Target: transcriptional regulator ExsA from Oceanivirga miroungae, possibly a single domain of it.

Target sequence: MPKKNGLELSKELKEIDKDIMIGVISGYDYFDYMREAIKIGVDDYILKPTTKNDILEMTKRLIDKAEIIKKNKKIEKITVEASKSSDKEQMDNILEENVFKKEFNLTYFAEKLHLSPGYLSILFKKEYGIPFQDYVLKKRMEKAALLLLSTDKKNYIISSEIGFESVYYFNIKFKKFFNLTPKEYKKGKK

Starting binder: SEEEIDREFERVAELFRTIAPDLLKEHGYELVEVRRSPYGLSVLLEDKDGESVILVIVVIEEN

Backbone model:
Amino acid sequence: MPKKNGLELSKELKEIDKDIMIGVISGYDYFDYMREAIKIGVDDYILKPTTKNDILEMTKRLIDKAEIIKKNKKIEKITVEASKSSDKEQMDNILEENVFKKEFNLTYFAEKLHLSPGYLSILFKKEYGIPFQDYVLKKRMEKAALLLLSTDKKNYIISSEIGFESVYYFNIKFKKFFNLTPKEYKKGKK
Amino acid sequence: SEEEIDREFERVAELFRTIAPDLLKEHGYELVEVRRSPYGLSVLLEDKDGESVILVIVVIEEN
Repeated sequence: MPKKNGLELSKELKEIDKDIMIGVISGYDYFDYMREAIKIGVDDYILKPTTKNDILEMTKRLIDKAEIIKKNKKIEKITVEASKSSDKEQMDNILEENVFKKEFNLTYFAEKLHLSPGYLSILFKKEYGIPFQDYVLKKRMEKAALLLLSTDKKNYIISSEIGFESVYYFNIKFKKFFNLTPKEYKKGKK
Repeated sequence: SEEEIDREFERVAELFRTIAPDLLKEHGYELVEVRRSPYGLSVLLEDKDGESVILVIVVIEEN
């Protein structure tokens, strides 16, 4: 059956945000299915029929993994701050902090880096492989998709949280990027 | 069947709303939201530092 299944969904979610904890409850006990789940990065896989305790134990394991990831990110952040970062590391840090702010644009980024906007534009494309505006759009659209799938926030709330001043423009860009409206994306492909 | 998948999701969602909050709190998490989505069940948690953790439970039906 060439339908999108839970493993394909899991792959898409992990590509959007590797820190989402994914647990799979499945009637499939074939070794190959579990190996595919591991390749995708599914965090736990349990077989039906499940008891209440099976589900609670899975939840505990997912939480424990989330804590490990959080701890590792804290250690990684301290290491980067302790060393003088390269230009790319400095750019990464500013992007991570600012990419979802409405006022974030090339000029703002250039000011933070003490660069001219024209120079930054060239440097950015060299270091990241795509133009600055395309990168920002990509990050914002990926965050929007995450929020659509993981919350019940309305589109205009999502658009504001990811840095769009207009929900109308957000909807146009979202559809162009994903070939689905935000509503269709939340409900899945048909 | 789709009924079996829906029933399993409702069972898991009820567990998170009733019993799991005590388990989550013991590990330093507050349960913020449990939502059914087209793809699975989304569980939004918040740790003691205000950081969000998202769990997604996916059910795969055997044909």

All structures and binding effects here are computed, not measured, and could be mistaken.

## Mutant 1

Q: If the binder carried V12T+L23Y+L55F, would its predicted binding get stronger?

A: No, it is predicted to weaken. In the binder's helix, polar Thr12 only grazes target Ile55, which Val12 rested against. Tyr23 trades target Thr59 for Lys60 and Ile63, and binder His27 loses Ile63. On the binder's third strand, Phe55 keeps target Met21 and adds Leu62 and Ile63, so the larger rings may crowd that patch. The starting design remains the current lead.

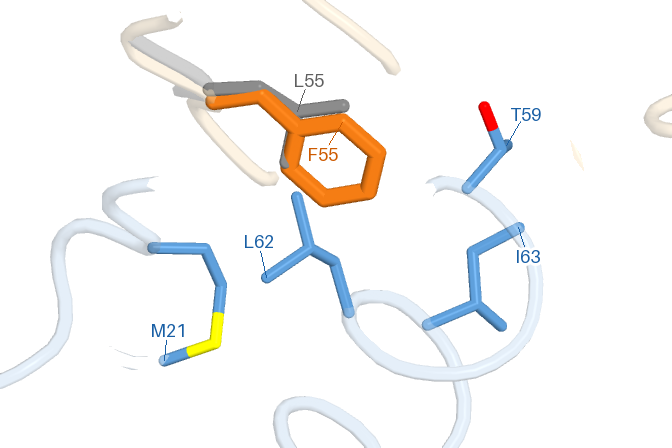
L55F beside target Met21, Thr59, Leu62 and Ile63, with the old side chain gray, the new one orange and the target's residues blue. In every panel, a dashed line is a polar contact in that particular model; the text counts only contacts that most of the models share.

## Mutant 2

Q: Would L15I hurt the binder's grip on the target?

A: No, it is predicted to improve it. Leu15, in the binder's helix, lies against target Lys52 and Ile55. Ile15 keeps both and also reaches Leu56. Isoleucine is similarly hydrophobic but branches nearer the backbone, which probably suits this stretch of target helix. This mutant becomes the current lead.

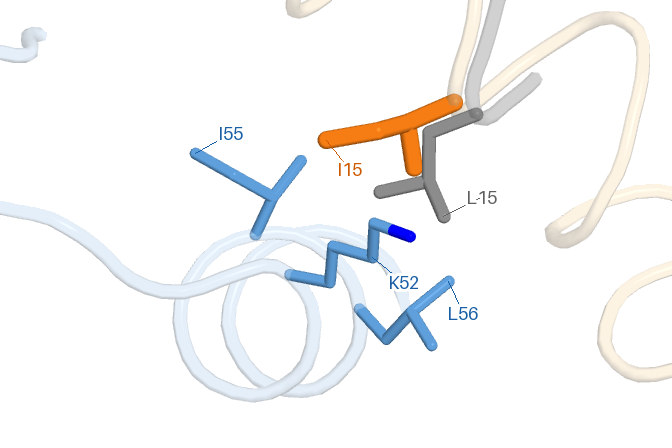
L15I with target Lys52, Ile55 and Leu56.

## Mutant 3

Q: With L23T+Y29Q+L55A+I57W, would you expect a stronger or weaker binder?

A: Much weaker, by prediction, and the binder shifts on the target. Binder Thr23 moves from target Leu56 to Lys60, Gln29 lacks Tyr29's hydrogen bond to target Glu67, and little Ala55 hardly reaches target Met21. Bulky Trp57 leaves Ile57's site at target Ile25 and Met58 for Leu13. Its backbone pairs with target Met21 and Gly23, suggesting that the binder's strand has slipped. The current lead stays.

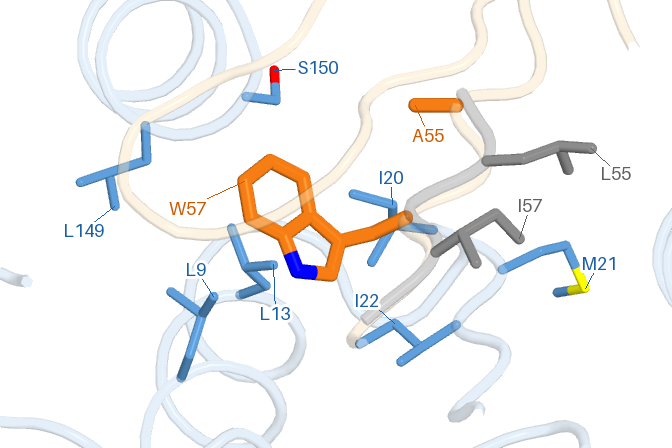
I57W and L55A near target Leu13, Ile20, Met21 and Ile22, with the old binder overlaid on the new pose.

## Mutant 4

Q: How is predicted binding affected by E62D?

A: It isn't, really. In the binder's tail, Glu62 touches target Tyr28. The shorter Asp62 meets target Gly27 and sits near the like-charged Asp29, while binder His27 gains a hydrogen bond to target Asp64. Either acid seems acceptable, and the current lead is kept.

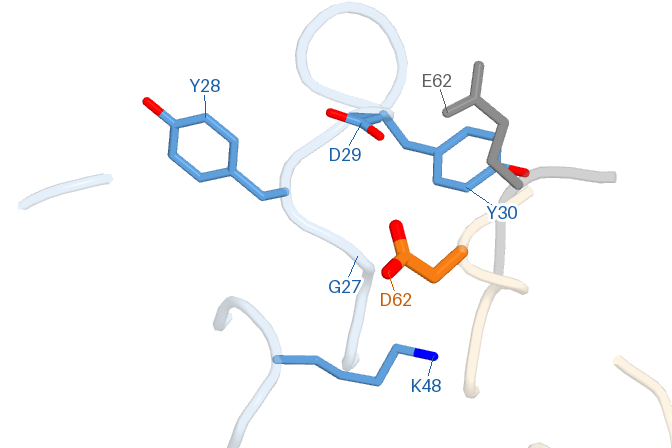
E62D near target Gly27, Tyr28 and Asp29, with the old binder overlaid on the new pose.

## Mutant 5

Q: Is binding preserved in the I60L mutant?

A: Yes, it is predicted to be essentially preserved. Just past the binder's third strand, Leu60 retains Ile60's contacts with target Gly6, Leu7, Val24 and Ser26 and its backbone hydrogen bonds to Ile25 and Gly27. Only target Tyr33 drops away, so the site appears to accept either hydrophobic shape. The current lead keeps Ile60.

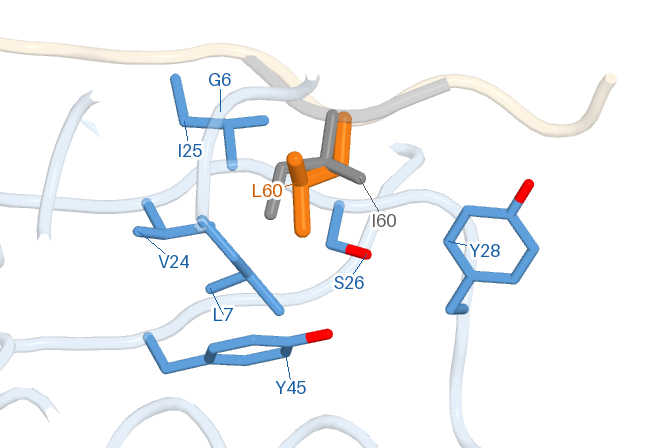
I60L among target Gly6, Leu7, Val24, Ile25 and Ser26.

## Mutant 6

Q: Would R35N+Y39H+E62D strengthen binding?

A: No, predicted binding stays about the same. On the binder's first strand, Asn35 touches target Thr151, where Arg35 had no steady partner. In the following loop, His39 keeps Tyr39's contact with target Leu9 but exchanges Leu13 for Lys4. Binder Asp62 stays against target Tyr28. These positions seem tolerant, and the current lead is unchanged.

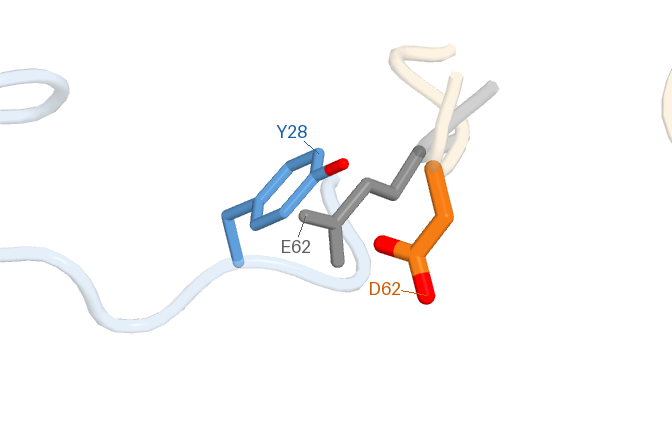
E62D beside target Tyr28, with the old binder overlaid on the new pose.

## Mutant 7

Q: Would E8Y+D49Q+E62D hurt the binder's grip?

A: Yes, it is predicted to weaken binding. Tyr8, in the binder's helix, presses against target Ile25 and Lys48, which Glu8 only brushed. It also hydrogen-bonds to target Thr50, while binder Arg11 loses a bond there. Uncharged Gln49 gives up the binder loop's salt bridge to target Lys70, and Asp62 leaves target Tyr28. E62D was neutral alone, so the other swaps are likelier causes. The current lead stands.

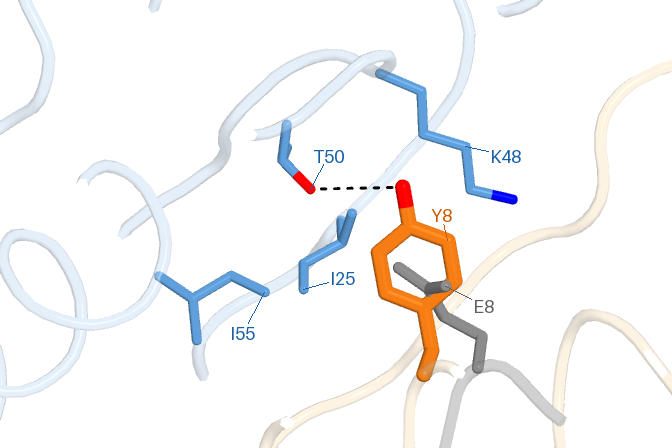
E8Y with target Ile25, Lys48, Thr50 and Ile55.

## Mutant 8

Q: Would V12D+P38T+V58Y+E61P make a stronger or weaker binder?

A: Weaker, the prediction says, with the binder repositioned. Tyr58 reaches target Ile25 and Lys48 but loses Val58's backbone hydrogen bonds to Gly23 and Ile25, perhaps because the ring is too large for the strand to seat. Binder Asp12 puts a charge against hydrophobic target Ile55, and Pro61 forfeits Glu61's salt bridge to target Lys48. Binder Thr38, like Pro38, makes only glancing contact. None of these swaps is kept.

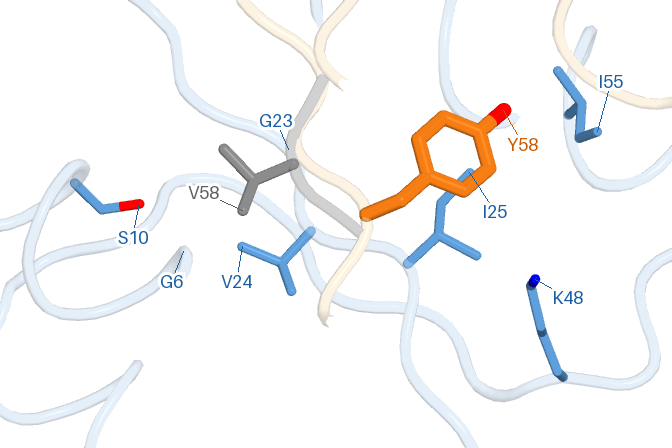
V58Y near target Gly6, Gly23, Ile25 and Lys48.

## Mutant 9

Q: What does R11I+L23V+L55I do to predicted binding?

A: It lowers it. In the binder's helix, Ile11 touches target Ile55 but cannot make Arg11's hydrogen bonds to Thr50. The shorter Val23 leaves target Leu56 for Lys60, while binder Ile55 still meets target Met21. New salt bridges from binder Glu8 and Glu14 to target Lys48 and Lys52 apparently fail to compensate. The current lead is retained.

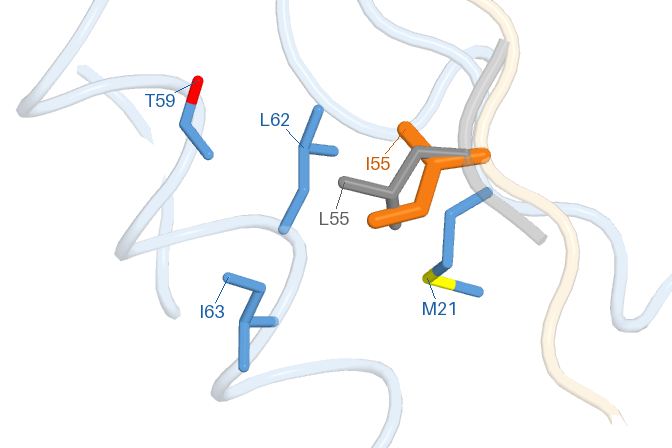
L55I with target Met21, Thr59, Leu62 and Ile63.

## Mutant 10

Q: Does the V59I mutant preserve binding?

A: Yes, predicted binding is essentially unchanged. On the binder's third strand, Val59 only skims target Ile25 and Lys48. Ile59, one carbon larger, makes fuller contact with Ile25, but binder Ile60 loses target Gly6. The changes may offset each other, and the current lead keeps Val59.

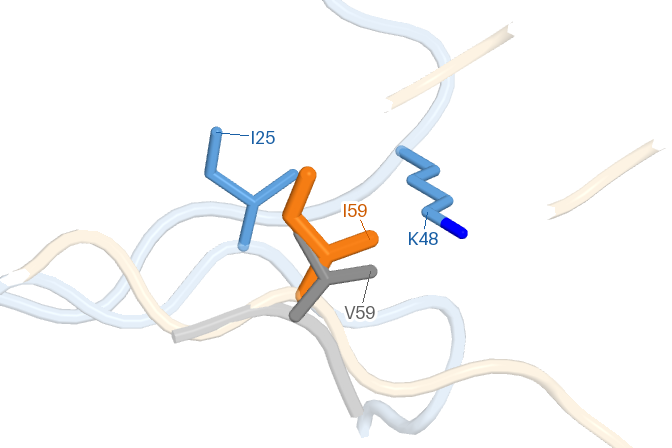
V59I beside target Ile25 and Lys48.

## Mutant 11

Q: If the binder carried E8R+D47E+I60V, would it bind more strongly?

A: No, it is predicted to bind far more weakly, and no reliable bound arrangement emerges. Only the old contacts offer clues. Binder Arg8 reverses a charge near target Lys48, Glu47 lengthens an acid that paired with target Lys70, and Val60 shrinks a side chain nestled among target Leu7, Val24 and Tyr33. Any could contribute. The current lead stays.

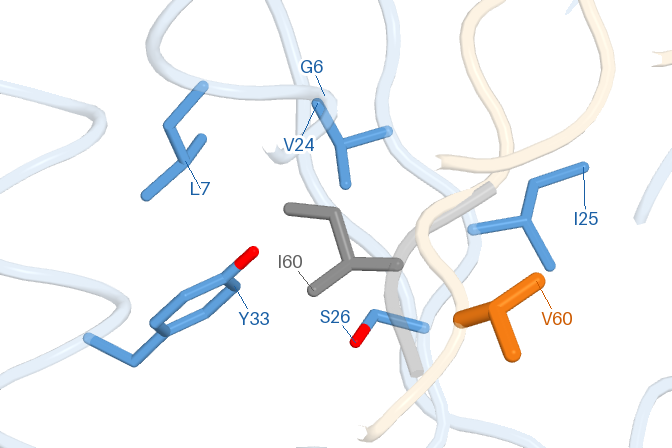
I60V with target Gly6, Leu7, Val24, Ser26 and Tyr33.

## Mutant 12

Q: Would I5L+R11F+V58T+E62D loosen the binder's hold?

A: No, it is predicted to tighten it. Binder Phe11 replaces Arg11's hydrogen bonds to target Thr50 with a ring against Thr51. Thr58, shaped much like valine, preserves the strand's backbone bonds and adds target Val24. Binder Glu8 gains a salt bridge to target Lys48, while Leu5 and Asp62 have no steady partners. Positions 11 and 58 are plausible contributors, but neither is isolated. All four swaps enter the current lead.

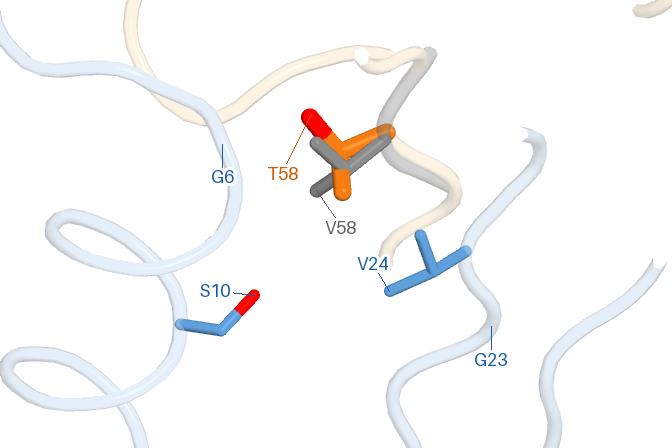
V58T near target Gly6, Ser10, Gly23 and Val24, with the old binder overlaid on the new pose.

## Mutant 13

Q: Would you call I19V+S42V+V59I a stronger or weaker binder?

A: Stronger, as modelled. In the binder's helix, Val19 touches target Lys52 and Leu56, just as Ile19 did. Val42, on the second strand, brings a hydrophobic group within light contact of target Leu149. Binder Ile59, neutral when tried alone earlier, stays against target Ile25. These small changes do not clearly explain the gain. This mutant becomes the current lead.

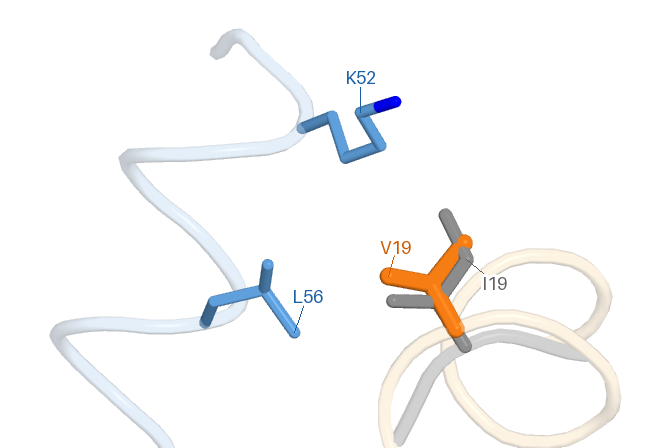
I19V with target Lys52 and Leu56.

## Mutant 14

Q: How does D6E+I15R+L44F+D47A affect predicted binding?

A: Very negatively. Charged Arg15 loses the target Leu56 contact that came with Ile15. On the binder's second strand, Ala47 cannot form Asp47's salt bridge to target Lys70, though binder Glu51 picks one up. Binder Phe44 loses Leu44's faint contact with target Ser150, and position 6 stays uninvolved. Positions 15 and 47 are the likeliest causes. The current lead stands.

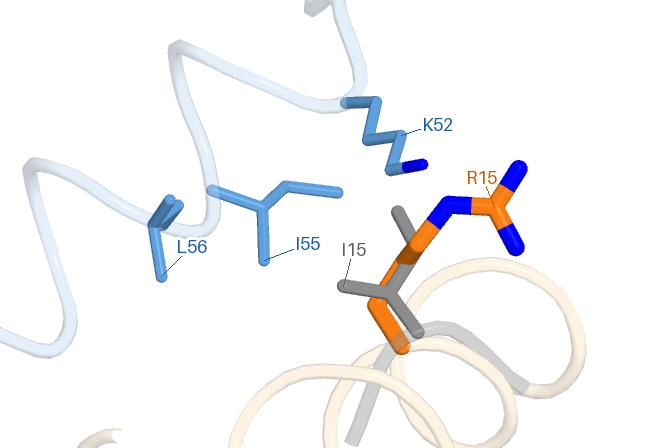
I15R with target Lys52, Ile55 and Leu56.

## Mutant 15

Q: Is binding preserved with L23M+E33L+R35M?

A: No, it is predicted to fall. Binder Met23 keeps target Leu56 and adds Thr59 and Lys60, while position 33 has no steady contact before or after. Met35 loses Arg35's hydrogen bonds to the backbone of target Leu148 and Leu149. That might matter, but the contacts do not settle which swap is responsible. None is carried forward.

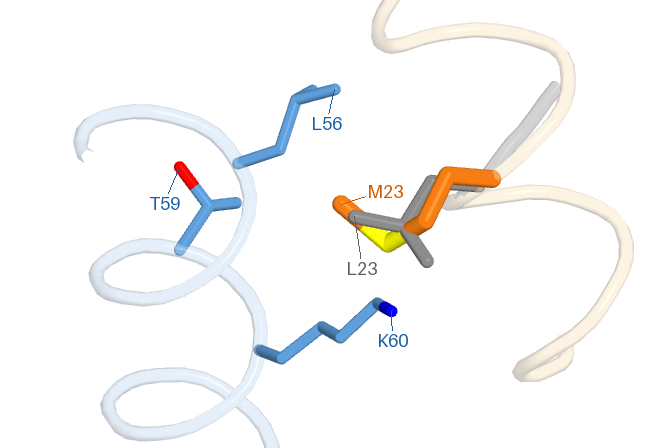
L23M with target Leu56, Thr59 and Lys60.

## Mutant 16

Q: Would S37T make binding stronger?

A: No, it is expected to stay about the same. Ser37, in a binder loop, only brushes target Leu149 and Lys186, and Thr37 has no steady contact. Binder Asn63 also loses a hydrogen bond to target Tyr28. These peripheral contacts seem to count for little, and the current lead keeps Ser37.

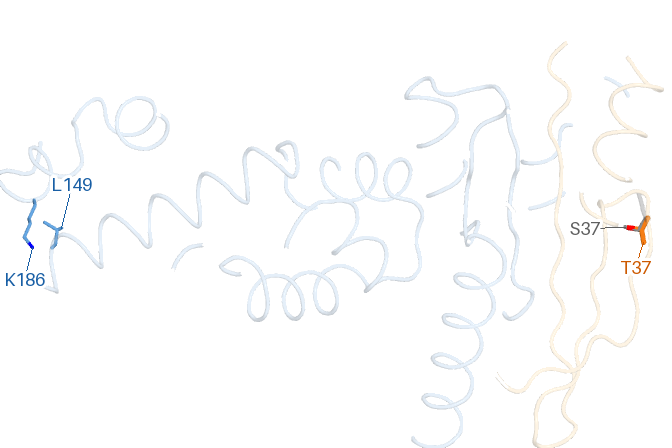
S37T near target Leu149 and Lys186.

## Mutant 17

Q: Would L45F hurt the binder's grip?

A: Yes, predicted binding weakens. Leu45, on the binder's second strand, grazes target Ile63, whereas Phe45 grazes Met21. Binder Ile15 and Leu23 both lose target Leu56, with Leu23 moving to Lys60 and Ile63, and binder Phe16 loses target Thr59. The larger ring probably nudges the binder's helix out of place. The current lead keeps Leu45.

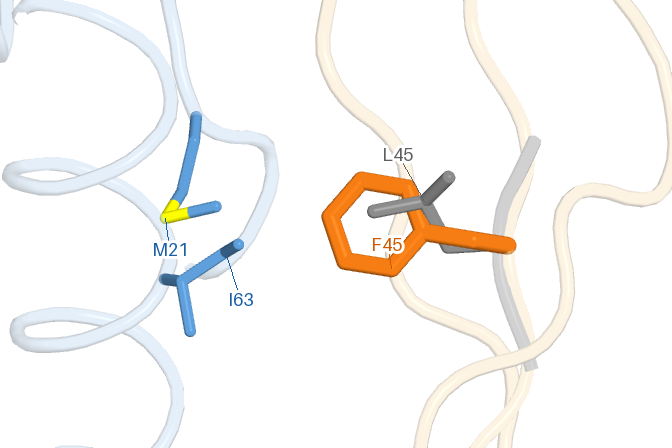
L45F with target Met21 and Ile63.

## Mutant 18

Q: Would F16Y+R35N+E61P give a stronger or weaker binder?

A: Neither; predicted binding is comparable to before. Binder Tyr16 keeps Phe16's contact with target Thr59, adds a hydrogen bond to it and reaches Ile55. Asn35 loses Arg35's bonds to target Leu148 and Leu149, so those are either dispensable or offset here. Binder Pro61, like Glu61, only skims target Tyr28 and Lys48. The current lead is unchanged.

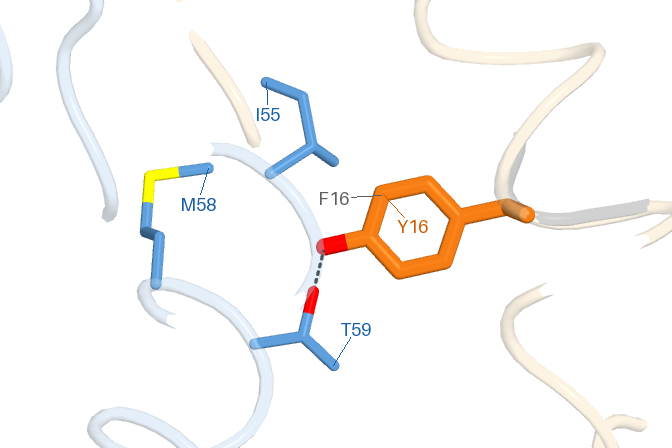
F16Y with target Ile55, Met58 and Thr59.

## What the predictions favor

The best design is mutant 13, predicted to bind far better than the start, with a confidently modelled interface. It carries I5L+R11F+L15I+I19V+S42V+V58T+V59I+E62D.

Final binder: SEEELDREFEFVAEIFRTVAPDLLKEHGYELVEVRRSPYGLVVLLEDKDGESVILVITIIEDN

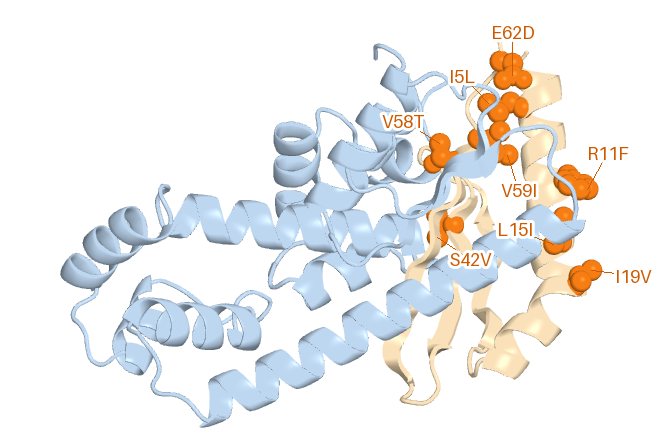
The final complex, with the target pale blue, the binder pale orange and side chains that differ from the start as orange spheres.

The predictions favor a binder strand, residues 54 to 60, that pairs its backbone with target Met21, Gly23 and Ile25. It carries mostly aliphatic side chains, with compact valine or threonine at 58 and isoleucine or leucine at 60.

They also favor a hydrophobic helix face, with Val12, Ile15, Val19, Leu23, Leu24 and aromatic rings at 11 and 16, along the target from Thr51 to Ile63. Ile15 is the only swap that improves predicted binding in isolation. At the rim, binder Glu8, Asp47 and Asp49 meet target Lys48 and Lys70, and binder Tyr29 hydrogen-bonds to target Glu67. Binder positions 37 and 62 tolerate conservative swaps.

The clearest thing to avoid is phenylalanine at binder position 45. On weaker evidence, from combined swaps, the predictions also disfavor large rings at 55, 57 or 58, polar or charged residues at 12 or 15, replacing Leu23, and altering the acids that face target Lys70.